# Substitutions in a nanobody against chorismate mutase

The target is chorismate mutase from Microbispora.

Target sequence: MTIHAISGAIRVEENASEAILGATAELVTAVLTRNGLVADDVVSVLLTATPDLTAAFPARGARLTGLHEVPLMCAHEPPVPGGMPRVVRLVAHVDVERPRSELRHVYLRGAEASYAAEMASR

Starting nanobody, numbered sequentially along the chain: QVQLVETGGGLVQPGGSLRLSCTASGFMFRFLIMRWVRQAPGKGLEWLSGISVDGNTKTYADSVKGRFTISRDNAKNTLYLQMNSLQPDDTAVYFCAAEPLIPLSRNSGIGDFPYWGQGTQVTVSS

Modelled complex:
Amino acid sequence: MTIHAISGAIRVEENASEAILGATAELVTAVLTRNGLVADDVVSVLLTATPDLTAAFPARGARLTGLHEVPLMCAHEPPVPGGMPRVVRLVAHVDVERPRSELRHVYLRGAEASYAAEMASR
Amino acid sequence: QVQLVETGGGLVQPGGSLRLSCTASGFMFRFLIMRWVRQAPGKGLEWLSGISVDGNTKTYADSVKGRFTISRDNAKNTLYLQMNSLQPDDTAVYFCAAEPLIPLSRNSGIGDFPYWGQGTQVTVSS
């Protein structure tokens, strides 16, 4: 058993239930498929949303992709001025026998800029 | 929850055509891999056709290739099966089924769909 973490983020087009759930489903699907993972490989997923996303729980979109028995939690991010609006982020903990360097983090629909800013603040 | 409802079945003469529809309720239709499956009287389930989420990849069983066409309209949450050149052997209950993009395990992808319609009867006879 080897637990790794995969991170990801996606921009959401608007604060609407369909948009939030659809974007979250797209992100979760991309994280798992680009890493060759199935639902049984996933230990847990933590999801966050920027404060401007209030119309739905992103975790519901993740659940509907096929993560029925995976513990999911979602939370709002702090409302820091200057932060990128309408972003859903995740960290997925997965049980795979691969080196950390082979795992691929996923940033969609312009969320890459959010990741780049986060890394620069280190 | 996703609910799937098939319509368009009925009685048709050999050589005829029918168009089946499968309407999904719910927002997740555009993220579902959709399939058509049938069950003839006294027989098991037979996979007929599948279509990718964006509609650009379509697959068919050899028994229906060239006669049946699968399509989807994601704006209307609707899956279609155009059936041409129908023969008595096509008589069956036709189901739409859906599969999420993330399979449970590496061995569970075939036939283990969590979402099924109730089916619509197609009868081909003189």

All structures and outcomes here come from computation, and none was measured in the laboratory.

## Round 1

The binder's P100 rests on target T65, while its R106 touches target V38, hydrogen-bonds to the G36 backbone and forms a salt bridge with D41. What do P100Y and R106Y do together?

They are predicted to diminish binding, so the starting design remains the baseline. No reliable binding geometry emerges, but tyrosine cannot replace arginine's charge, which may explain the loss.

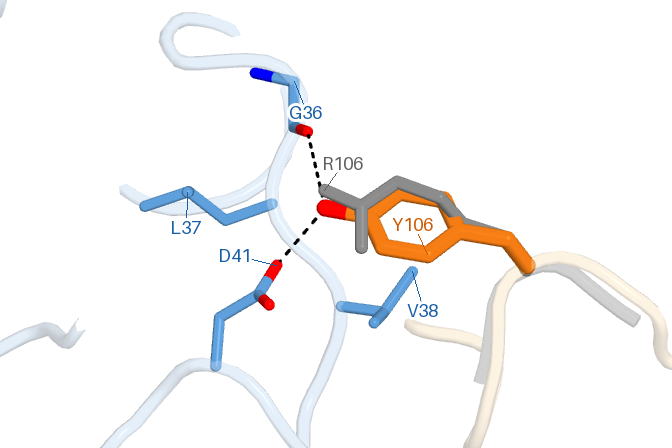
R106Y beside target G36, V38 and D41, with the old side chain gray, the new one orange and target residues blue. The close-ups each come from a single predicted structure, whose polar contacts are dashed; some don't hold up in repeat predictions, and the text doesn't count them.

## Round 2

The binder's I102 nestles among target V28, T29, L32, A39 and T65. What if I102L accompanies R106Y?

This pair is also inferior by the score and cannot be placed with confidence. Leucine's different branching may fit poorly, though the missing arginine could suffice as an explanation.

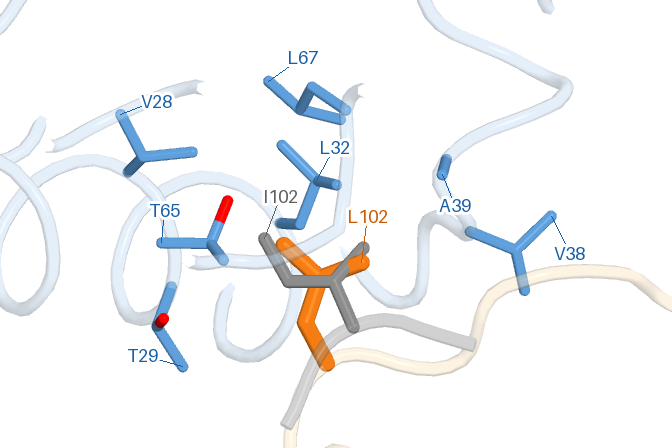
I102L among target V28, T29, L32, A39 and T65.

## Round 3

The binder's L101 touches target T29, and its P103 lies against target V38 while sharing a backbone hydrogen bond with A39. How do L101H and P103W fare?

They are predicted to be harmful, and the model settles on no dependable arrangement. Trading a compact, rigid proline for tryptophan may distort the CDR3 loop, but neither substitution is tested alone.

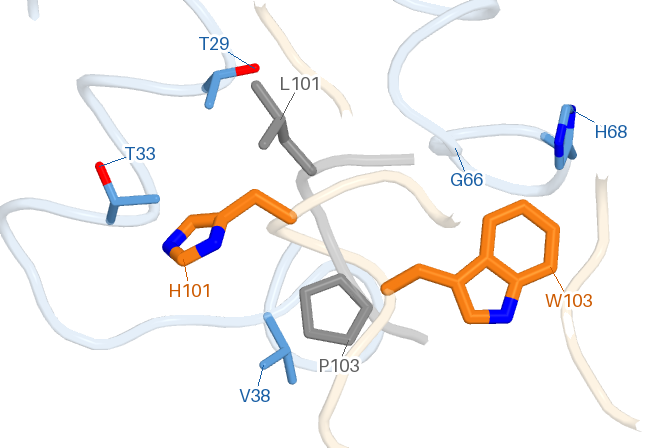
L101H and P103W near target T29, T33 and V38.

## Round 4

In CDR1, the binder's R30 only grazes target G22, while its I102 occupies the patch around target L32 and T65. What follows from R30K with I102V?

The pair is predicted to boost binding and becomes the baseline. K30 forms a salt bridge with target E18, and V102 contacts target T29, L32, V38 and T65. Binder residues 101 and 102 both gain backbone hydrogen bonds to T65, and the CDR1 phenylalanines shift their contacts. The smaller valine may let the loop settle closer, although the salt bridge could also contribute.

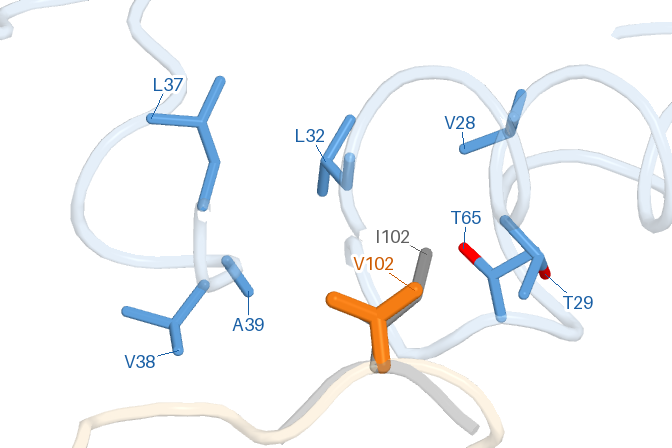
I102V among target T29, L32, V38 and T65.

## Round 5

The binder's L101 now leans on target T65 and bonds to its backbone. What is the effect of L101Q?

It is predicted to stabilize the complex and is carried forward. Q101 lies against target T29, while binder F27, F31 and P100 gain contacts with target L64, A25 and G66, respectively. A polar amide plausibly suits the neighborhood of a threonine hydroxyl better than leucine does.

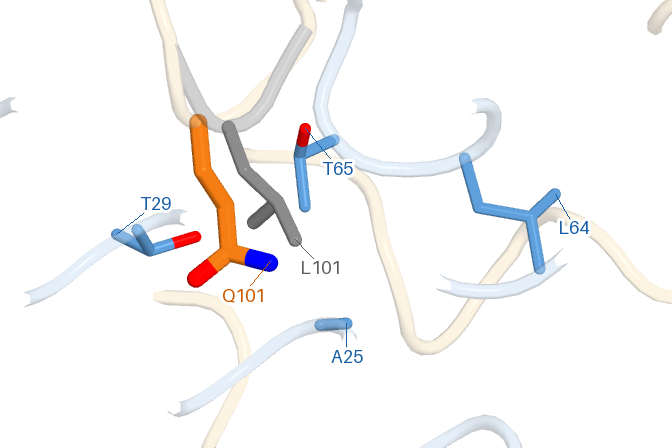
L101Q near target A25, T29, L64 and T65.

## Round 6

In this baseline, binder V102 contacts target L32, V38, A39 and T65, and binder L104 touches target D40 and bonds to its backbone. Do V102I and L104S change the picture?

They are predicted to be harmless but bring no clear gain, so the baseline stands. I102 keeps valine's contacts and adds target T29, while S104 retains only the backbone bond. Isoleucine seems tolerated and the leucine side chain dispensable, unless opposing effects cancel.

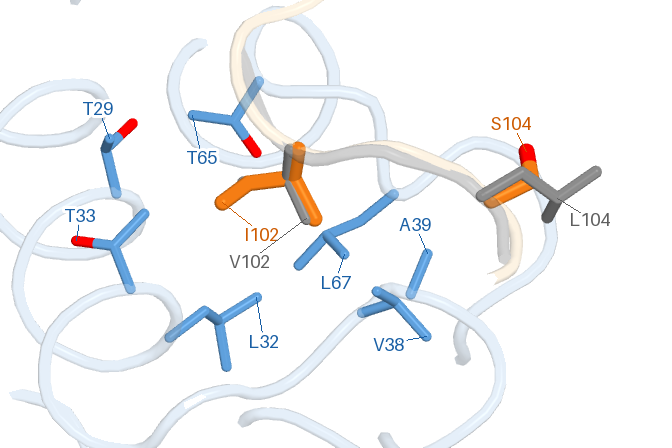
V102I and L104S with target T29, L32, V38, A39 and T65.

## Round 7

The binder's K30 pairs with target E18, and its P100 touches only target G66. What happens with K30R and P100Y?

The variant is predicted to bind more tightly and becomes the baseline. R30 preserves the salt bridge, and Y100 spreads across target T65, G66 and H68, hydrogen-bonding to the histidine. Binder F27 also reaches target R60. The tyrosine's broader contact is a likely, though not isolated, cause, which suggests that R106Y was the liability in round 1.

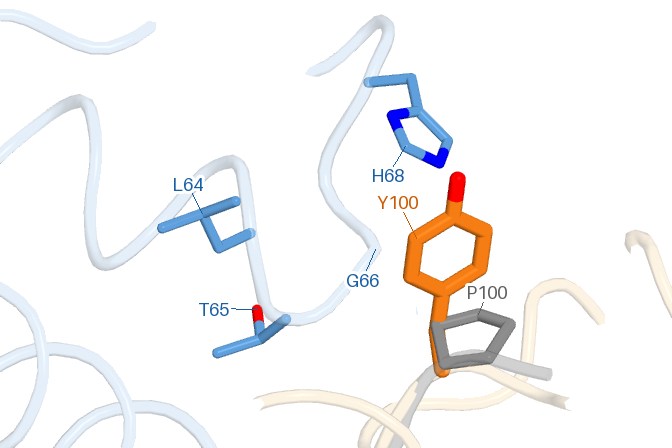
P100Y beside target T65, G66 and H68.

## Round 8

The binder's P103 still sits against target V38, with a backbone bond to A39. How does P103I fare on its own?

It is predicted to destabilize the complex greatly, leaving no trustworthy bound structure. Isoleucine is also nonpolar, so what matters is probably proline's ring, which may hold the backbone in a shape suited to pairing with the target.

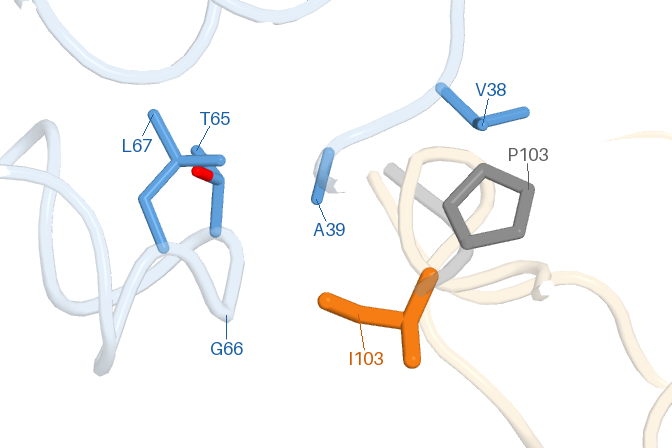
P103I near target V38, A39 and T65.

## Round 9

The binder's R30 pairs with target E18, and its V102 fits between target L32, V38, A39 and T65. What comes of R30G with V102L?

The result is far inferior by the score, and its placement is uncertain. Glycine cannot make the salt bridge, and leucine, which branches farther from the backbone than valine or isoleucine, may crowd the site. Either could be responsible.

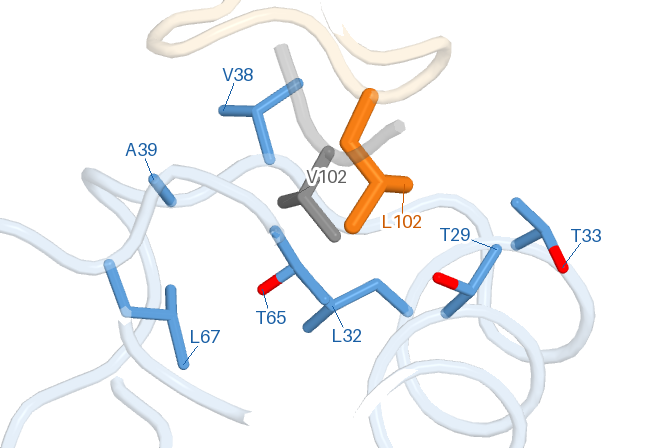
V102L among target L32, V38, A39 and T65.

## Round 10

Binder L104 lies against target D40, and binder R106 engages target G36, V38 and D41. What if L104K and R106S move the positive charge along the loop?

The move is predicted to diminish binding. K104 keeps the backbone bond and adds a salt bridge to target D40, but S106 merely brushes target V38. The new charge pair apparently cannot repay the loss of arginine's combined packing, hydrogen bond and salt bridge.

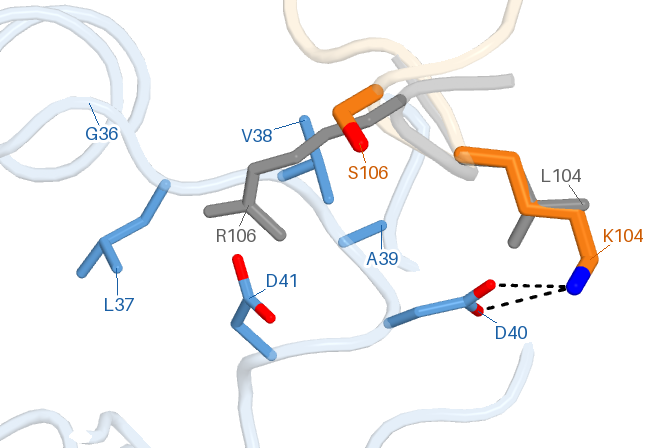
L104K and R106S along target G36, V38, D40 and D41.

## Round 11

The binder's F27 touches target L21 and R60, and its F31 covers target L21, G22, A25 and L64. How does the design respond to F27M and F31L?

It is predicted to bind much more weakly. M27 makes no lasting contact, and L31 reaches only target A25. Binder M28 and Y100 pick up contacts, but Q101 loses a backbone bond that it makes to target T65 in the baseline. Broad aromatic rings probably cover this helical surface better than aliphatic chains.

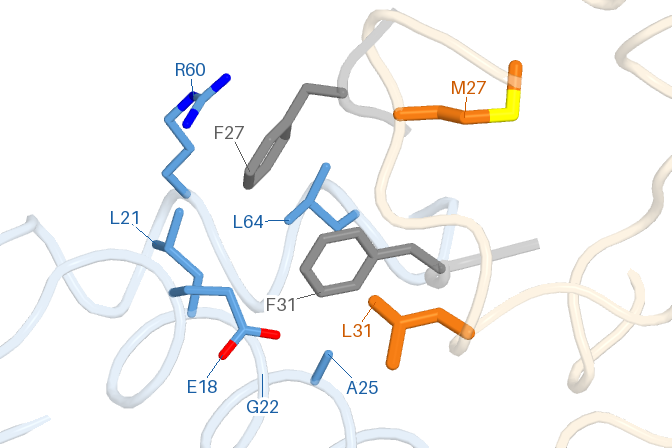
F27M and F31L facing target L21, G22, A25, R60 and L64.

## Round 12

Binder Y100 spans target T65, G66 and H68, while binder V102 sits by target L32 and bonds to the T65 backbone. What do Y100N and V102Y bring?

They are predicted to be very harmful. N100 hydrogen-bonds to target T65 but loses G66 and H68. Y102 reaches target T29 and L67 and makes its own hydrogen bonds to T65, yet gives up the backbone-to-backbone bond. Binder F27 and F31 also lose contacts, suggesting that a bulky ring at 102 may push the nanobody out of position.

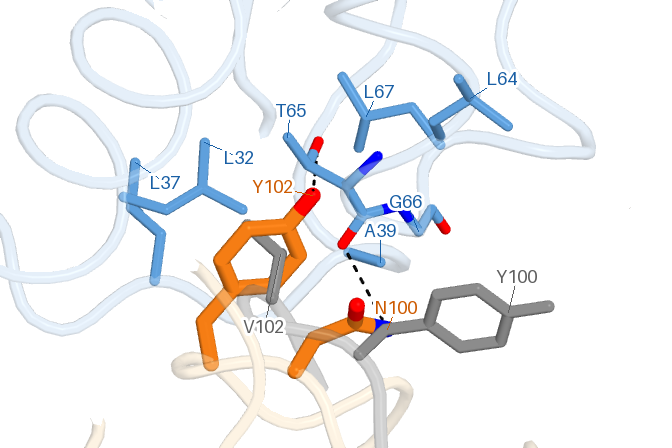
Y100N and V102Y near target L32, A39, T65 and L67.

## Round 13

The binder's S105 makes only glancing contact with target V38 and D40. Does S105D matter?

It is predicted to diminish binding sharply, and no credible complex is obtained. The likely cause is repulsion from target D40 and D41, since charge can act even where a side chain hardly touches.

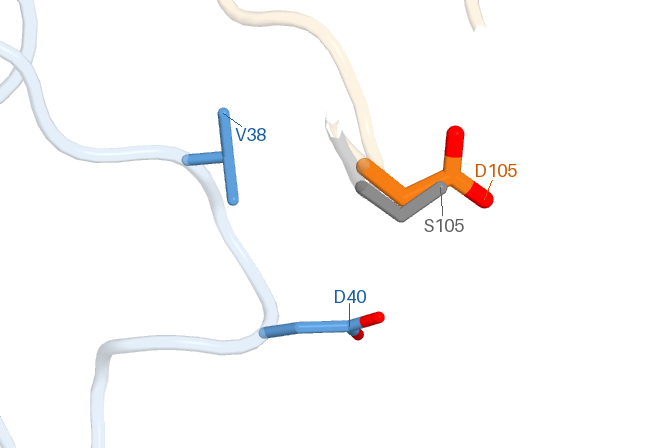
S105D beside target V38 and D40.

## Round 14

The binder's Y100 lies over target T65, G66 and H68 and hydrogen-bonds to the last of these. What does Y100R do?

It is predicted to destabilize the complex. R100 touches the same residues but lacks the hydrogen bond, and binder F27 loses target L21 and R60. Reach alone seems insufficient here, with tyrosine's ring and hydroxyl offering a closer match.

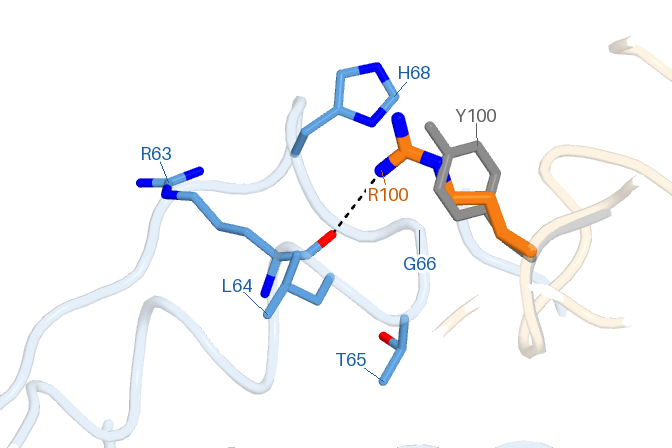
Y100R against target T65, G66 and H68.

## Round 15

Binder L104 contacts target D40 and bonds to its backbone, while binder S105 skims target V38 and D40. What is the outcome of L104D with S105N?

The variant is far inferior by the score, with no reliable geometry to inspect. As in round 13, an added carboxylate near target D40 and D41 is probably repelled, although the asparagine may share the blame.

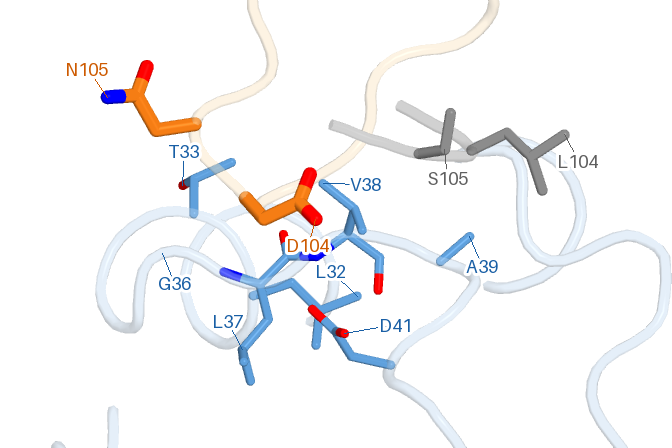
L104D and S105N, laid onto the earlier design's pose, near target V38, A39 and D41.

## Round 16

The binder's V102 contacts target L32, V38, A39 and T65, and its R106 holds target G36, V38 and D41. How do V102L and R106M perform?

They are predicted to be severely harmful, and the binding mode is unresolved. Methionine is long like arginine but cannot form its salt bridge. Every variant with leucine at 102 has lost ground, though always alongside another suspect substitution.

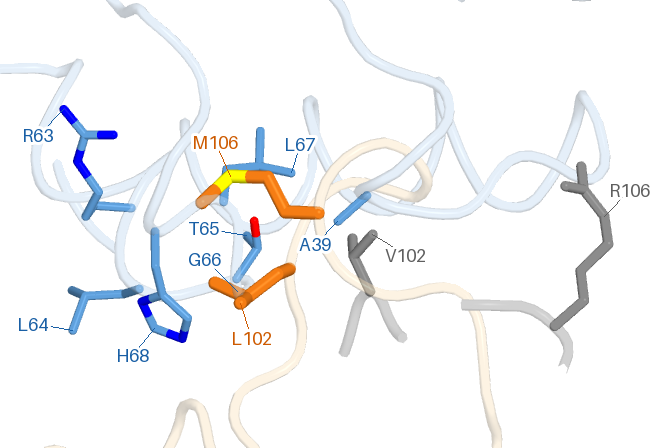
V102L and R106M, superimposed on the earlier design's pose, with target A39, T65 and L67.

## Round 17

Binder F27 and F31 share target L21, with the former also touching R60 and the latter G22, A25 and L64. What results from F27I and F31W?

The variant is predicted to bind more weakly. W31 keeps the same partners as phenylalanine, whereas I27 scarcely reaches target R60. This points to position 27 as the source of the loss, without proving that tryptophan at 31 is free of cost.

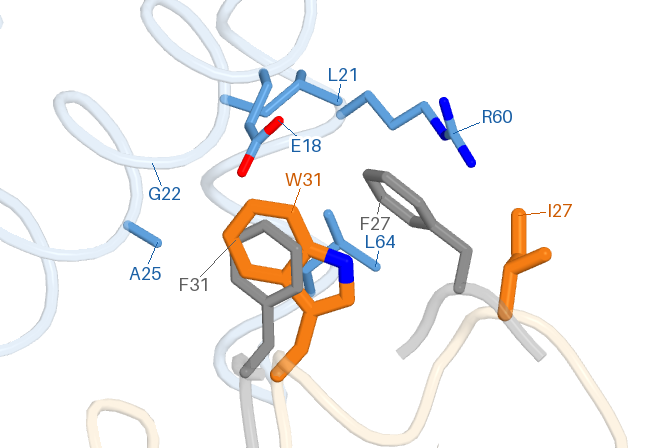
F27I and F31W facing target L21, A25, R60 and L64.

## Round 18

Binder Y100 hydrogen-bonds to target H68, and binder R106 pairs with target D41. What happens when Y100R is combined with R106A?

The combination is predicted to destabilize the complex greatly and yields no convincing placement. The loss exceeds that from Y100R alone, consistent with R106 serving as an anchor that alanine cannot replace.

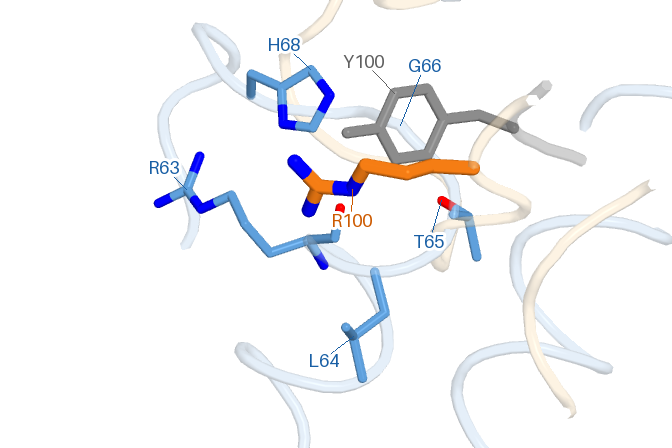
Y100R, overlaid on the earlier design's pose, near target T65, G66 and H68.

## What the target wants from a binder

The best design overall is the baseline from round 7, which is far superior to the start by the score and has a confidently modelled interface. It carries P100Y, L101Q and I102V, with position 30 back at arginine.

Final sequence: QVQLVETGGGLVQPGGSLRLSCTASGFMFRFLIMRWVRQAPGKGLEWLSGISVDGNTKTYADSVKGRFTISRDNAKNTLYLQMNSLQPDDTAVYFCAAEYQVPLSRNSGIGDFPYWGQGTQVTVSS

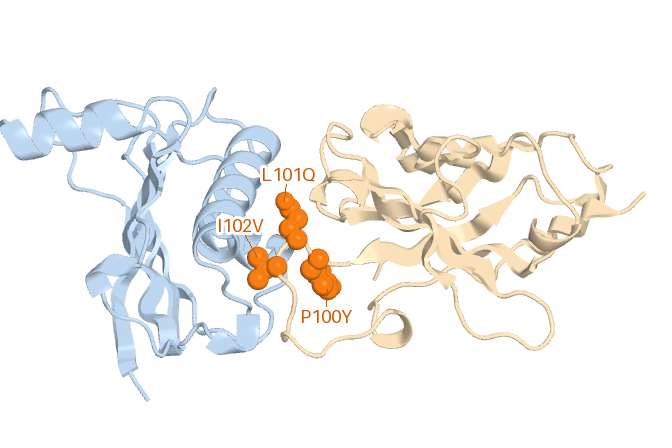
The final complex, with the target pale blue, the binder pale orange and side chains that differ from the start as orange spheres.

The predictions favor a CDR3 whose backbone pairs with the target, through binder residues 101 and 102 to T65, 103 to A39 and 104 to D40. Along that loop they prefer tyrosine at 100 for target H68, and glutamine at 101, which hydrogen-bonds to target T29 in the final model. They also favor valine or isoleucine at 102, proline at 103 and arginine at 106 for target G36 and D41. Position 104 appears to tolerate serine.

In CDR1, the predictions favor aromatic rings at 27 and 31 against the helical surface around target L21, and a positive residue at 30 for target E18. They disfavor acidic residues at 104 or 105, leucine or tyrosine at 102, and the loss of binder F27, Y100, P103 or R106. Of these cautions, those at 100, 103 and 105 rest on single substitutions, while the others are inferred from pairs.